User: The target is Endoribonuclease L-PSP from Burkholderiaceae.

Target sequence: MIKRINPNARASQAVRYGDNFVTGGVVAEDMSEDIVGQTKQVLKVVDDLLADADLTKNNLTRIQIWLSDIANFEGMNSVYDKWVDGSEKPVRATVESKLAHPGYLIEIQAFAYTG

Starting minibinder: GLTPEEQAVADFPAVRKDFFKEYLRILKENGAVDPDVAAELVTRAARRMEEARRRGAAAGAAELAARLHRSFVDELLAVEEYTRREYAEWLRRQ

Model: No binder here has been made or tested; all structures and binding effects are predictions.

User: Binder E75 only grazes target P102, G103 and L105. What does E75D do?

Model: It is predicted to be harmful, so E75 stays. D75 brushes only target P102, probably because the shorter side chain has less reach.

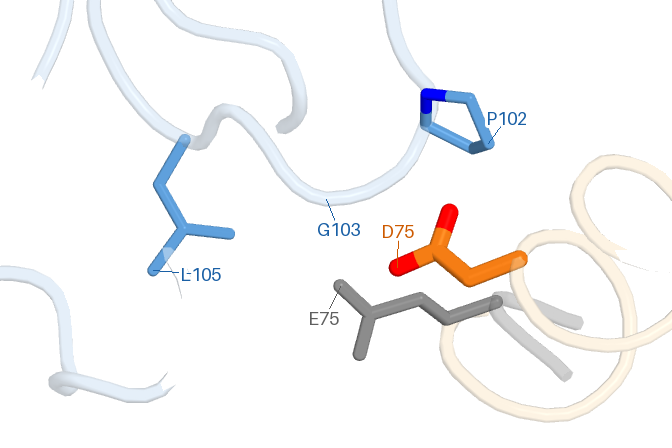
E75D beside target P102, G103 and L105, with the old side chain gray, the new one orange and target residues blue. Throughout, dashed lines are the polar contacts of just the one model drawn; a bond that most other predictions lack is treated as absent in the text.

User: What about P13N? Binder P13, in helix 1, has no steady target contact.

Model: This change is predicted to be helpful and is kept. N13 packs against target D34 and hydrogen-bonds to it, likely benefiting from an amide donor that proline lacks.

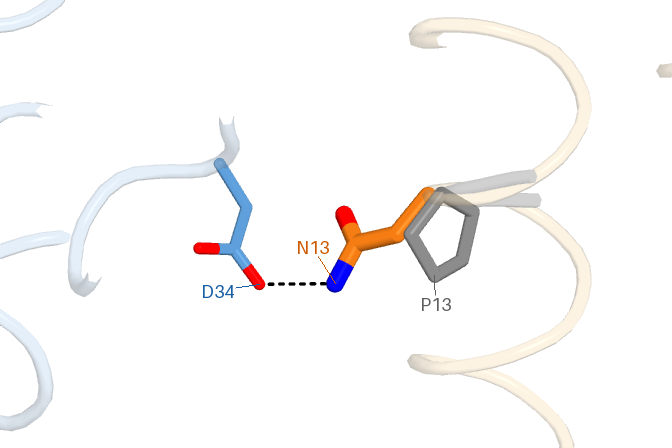
P13N beside target D34.

User: And V9T with E75Q? Binder V9 makes no stable target contact, and E75 skims the target's P102 loop.

Model: Predicted to be helpful, the pair carries forward. T9 still has no steady contact, while Q75 hydrogen-bonds to the backbone of target P102. Glutamine can donate to a carbonyl where glutamate cannot, which may explain the gain, though neither change is tried alone.

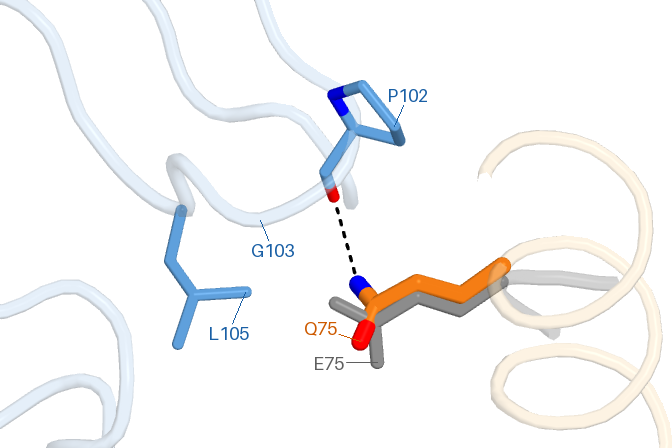
E75Q with target P102, G103 and L105.

User: Binder R16 hydrogen-bonds to the backbone of target M31, E33 and G103 and packs against L105. Binder F20 rests on target M31, S32 and G103. How does R16E with F20Y fare?

Model: The mutant is predicted to be very harmful and is dropped. No reliable binding pose emerges. Glutamate cannot replace arginine's hydrogen-bond donors, a plausible cause, but tyrosine may contribute.

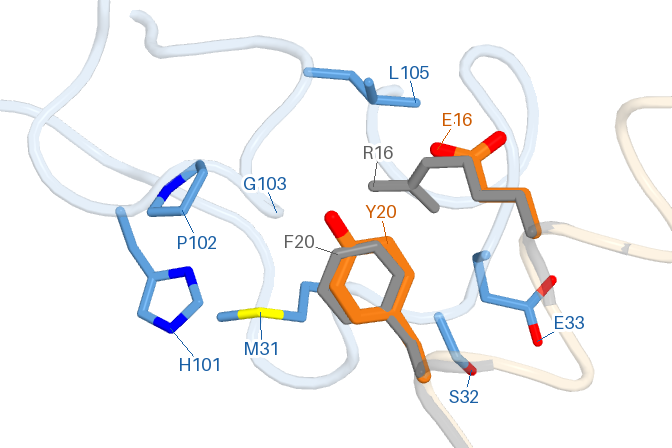
R16E and F20Y, laid onto the earlier design's pose, with target M31, S32, E33, H101, P102, G103 and L105.

User: What if F20W alone enlarges the ring lying on target M31, S32 and G103?

Model: That is predicted to be harmful, and F20 remains. W20 keeps those contacts and adds target H101 and P102, but binder A78 loses its packing against P102. The bulkier ring may nudge helix 3 away.

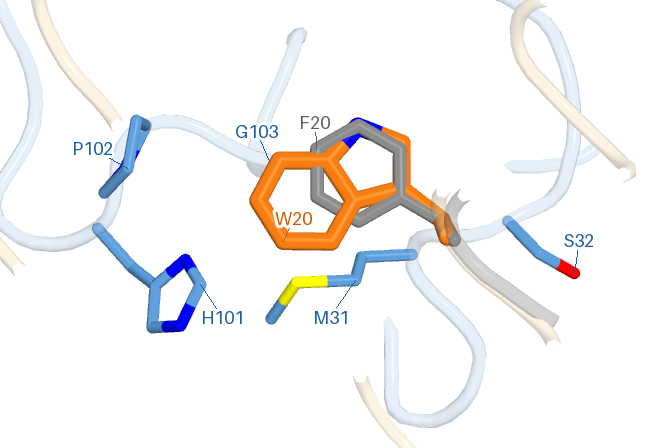
F20W with target M31, S32, H101, P102 and G103.

User: Binder Y82, in helix 3, packs against target H101 and P102. What happens with Y82F?

Model: It is predicted to be harmless but brings no gain, so Y82 stays. F82 touches the same residues, suggesting the hydroxyl adds little.

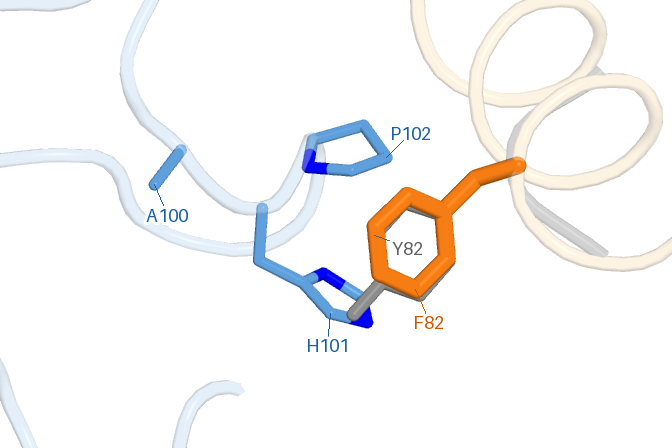
Y82F with target A100, H101 and P102.

User: And L24N, where the binder's helix 1 lightly touches target D30 and M31?

Model: The change is predicted to be harmful and is discarded. N24 only brushes target M31. A small polar amide probably suits that methionine less well than leucine does.

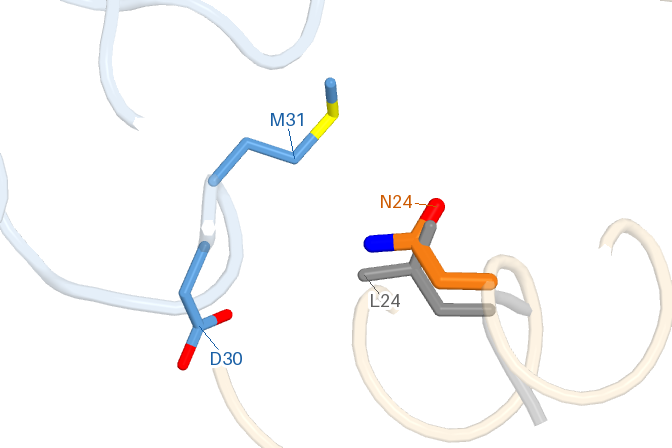
L24N with target D30 and M31.

User: How about F20Y with Q75R? Binder F20 lies on target M31, S32 and G103, and Q75 bonds to the target's P102 backbone.

Model: Together they are predicted to be very harmful, and neither is kept. Y20 retains the packing. R75 trades the backbone bond for one to target S68 and packs against P102, while binder K17 stops packing on target S32. The interface may shift, but either change could be responsible.

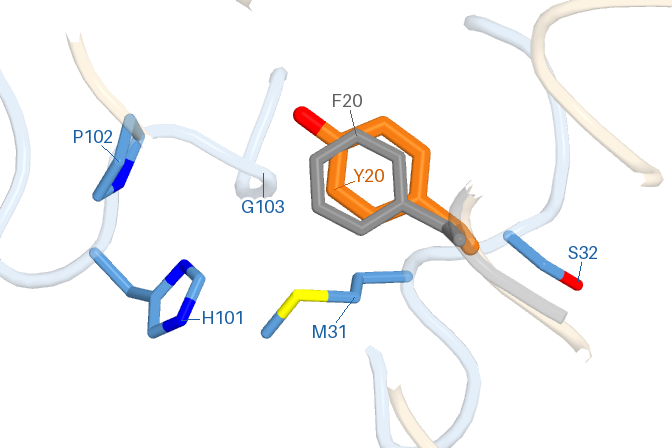
F20Y with target M31, S32, H101, P102 and G103.

User: What of F20L with A78V? Binder F20 covers target M31, S32 and G103, and A78 sits against target P102.

Model: This pair is predicted to be very harmful and is set aside. The mutant finds no dependable pose. Leucine may fill the ring's space poorly, or valine may crowd the proline.

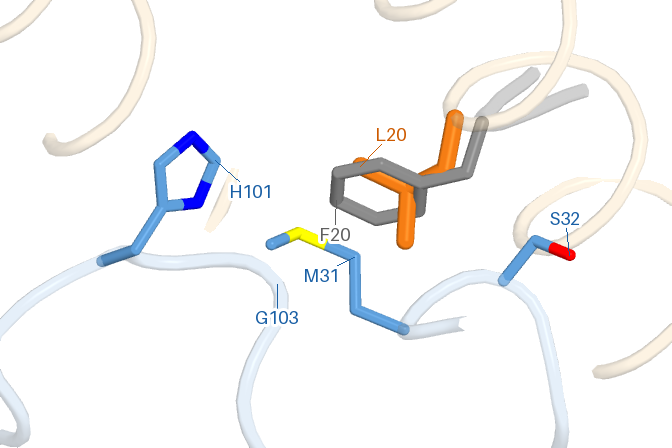
F20L with target M31, S32, H101 and G103.

User: R16K keeps the charge where the binder bonds to the backbone of target M31, E33 and G103. What is the result?

Model: It is predicted to be very harmful, so R16 stays. K16 holds no steady target contact. Charge alone seems insufficient: arginine's broad guanidinium can reach several carbonyls in a way lysine's single amine cannot easily match.

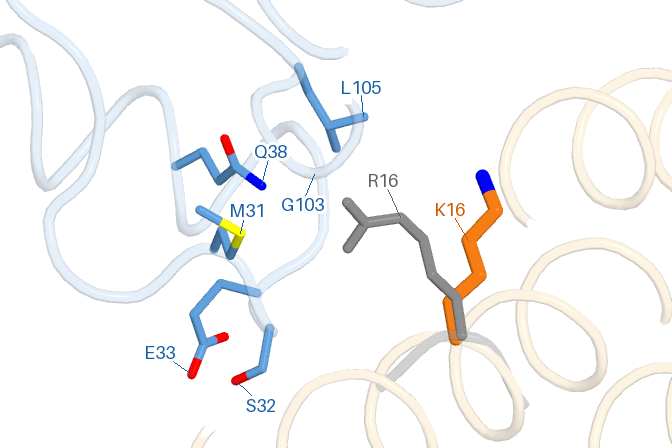
R16K with target M31, S32, E33, Q38, G103 and L105.

User: Binder V33, in a loop, and A38, in helix 2, have no stable target contacts. What do V33I and A38I do?

Model: They are predicted to be helpful together and join the best design so far. Neither isoleucine steadily touches the target, but binder Y23 now packs against and hydrogen-bonds to target H101. Altered packing within the binder might position Y23 better, though the contacts do not show how.

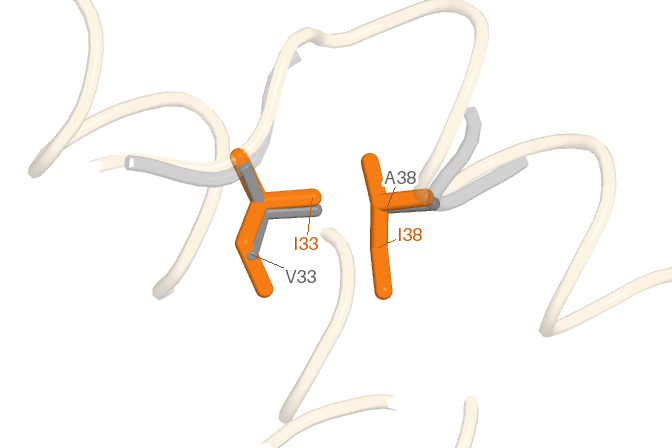
V33I and A38I, with no target residue close enough to draw.

User: And F20M with Y82F? Binder F20 contacts target M31, S32 and G103, and Y82 contacts target H101 and P102.

Model: The mutant is predicted to be harmless, about level with the best design so far, which stands. F82 keeps its contacts. M20 holds target M31 and S32 but loses G103, and binder Q75 loses its backbone bond. Flexible, nonpolar methionine apparently substitutes adequately for the ring.

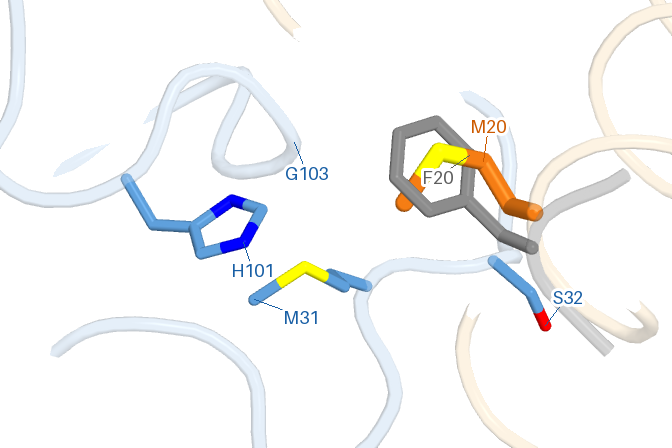
F20M with target M31, S32, H101 and G103.

User: What does F20E do at that same patch of target M31, S32 and G103?

Model: It is predicted to be very harmful and is rejected. No credible pose forms, probably because a carboxylate is costly to bury where a nonpolar side chain fits.

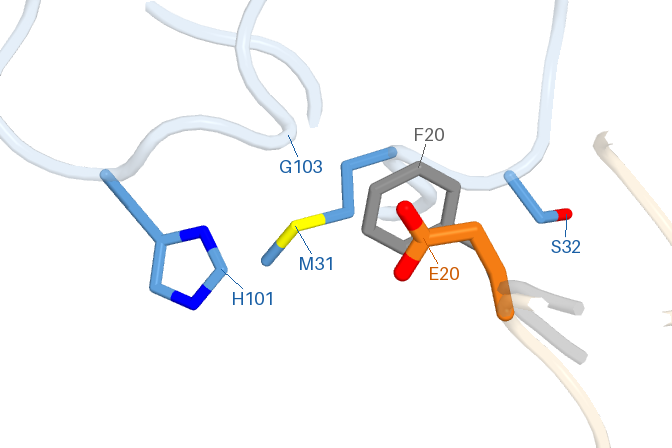
F20E with target M31, S32, H101 and G103.

User: What about R16L, given binder R16's three backbone partners and its packing against target L105?

Model: Leucine here is predicted to be very harmful, and R16 is retained. L16 makes no lasting target contact, and binder S71 loses its hydrogen bond to target D69. With no side-chain donors, leucine presumably cannot anchor the target's loops.

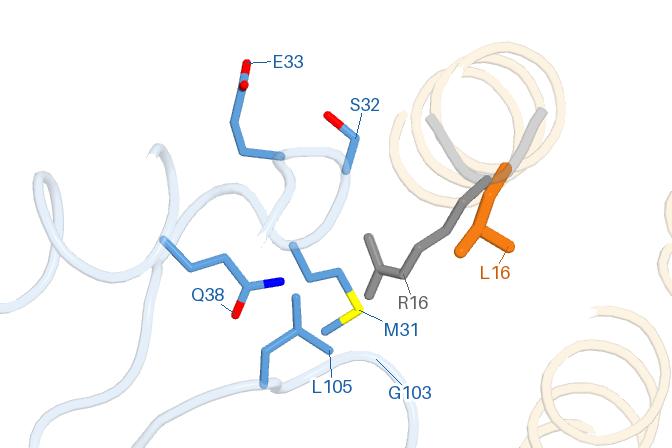
R16L with target M31, S32, E33, Q38, G103 and L105.

User: Binder Q75 bonds to the target's P102 backbone, and V79 packs against target H101 and P102. How does Q75A with V79D turn out?

Model: The combination is predicted to be very harmful and is dropped. A75 merely grazes target P102 and D79 loses H101, although binder R67 gains a salt bridge to target D69. The missing bond, a charge against proline, or both could be the cause.

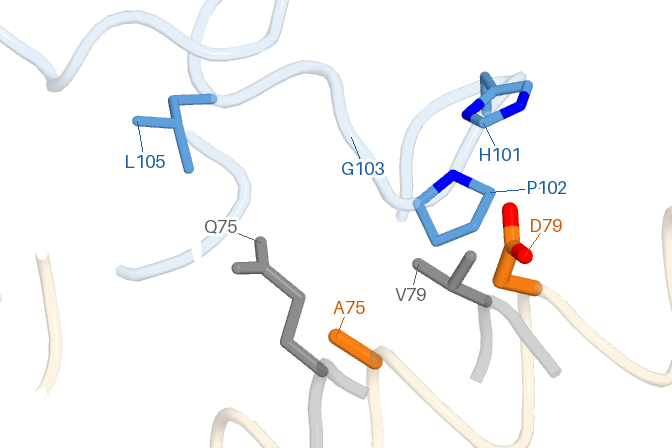
V79D and Q75A with target H101, P102, G103 and L105.

User: And L24V with S71K? Binder L24 now packs against target M31, and S71 hydrogen-bonds to target D69.

Model: These changes are predicted to be harmful, and neither is adopted. K71 forms a salt bridge with target D69, but V24 hardly reaches M31. Lost packing may outweigh the new charge pair, though the two effects are not separated.

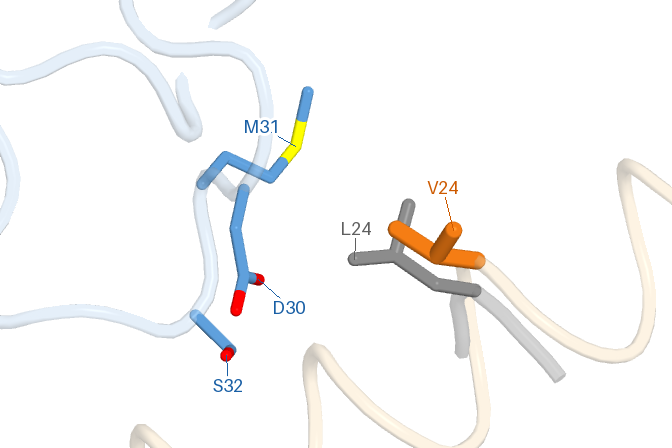
L24V with target D30, M31 and S32.

User: Which design is best overall?

Model: The one carrying V9T, P13N, V33I, A38I and E75Q. It is predicted to bind far better than the start, with a confidently modelled interface.

Final sequence: GLTPEEQATADFNAVRKDFFKEYLRILKENGAIDPDVIAELVTRAARRMEEARRRGAAAGAAELAARLHRSFVDQLLAVEEYTRREYAEWLRRQ

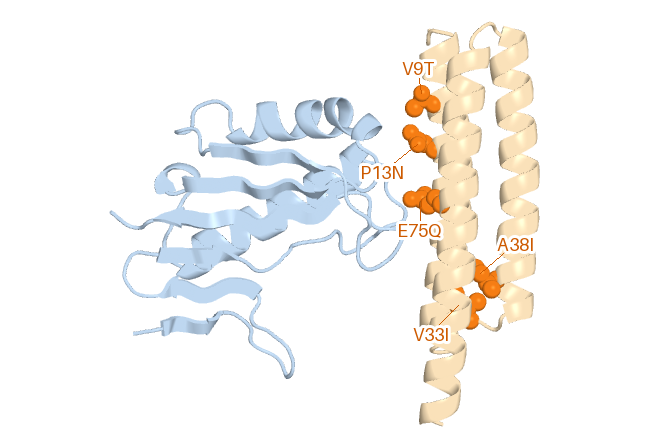
The whole final complex, with the target pale blue, the binder pale orange and side chains that differ from the start as orange spheres.

User: What does this target want from a binder?

Model: The predictions favor gripping the target's loops around M31 and P102. Binder helix 1 needs arginine at 16 to bond to the backbone of target M31, E33 and G103, and a nonpolar side chain at 20, with phenylalanine favored and methionine tolerated. Nearby, binder K17 pairs with target E33, L24 packs against M31, and Y23 bonds to H101.

On binder helix 3, A78, V79 and either tyrosine or phenylalanine at 82 cover target P102 and H101. Neutral hydrogen-bond donors appear useful around this patch, with binder Q75 meeting the target's P102 backbone and S71 meeting D69. Asparagine at binder position 13 is favored too, as is the isoleucine pair at 33 and 38, away from the interface.

The predictions argue against replacing binder R16, even with lysine, putting glutamate or tryptophan at 20, shortening L24, or placing aspartate at 75. Tyrosine or leucine at 20 and aspartate at 79 are also suspect, though they appear only alongside other changes.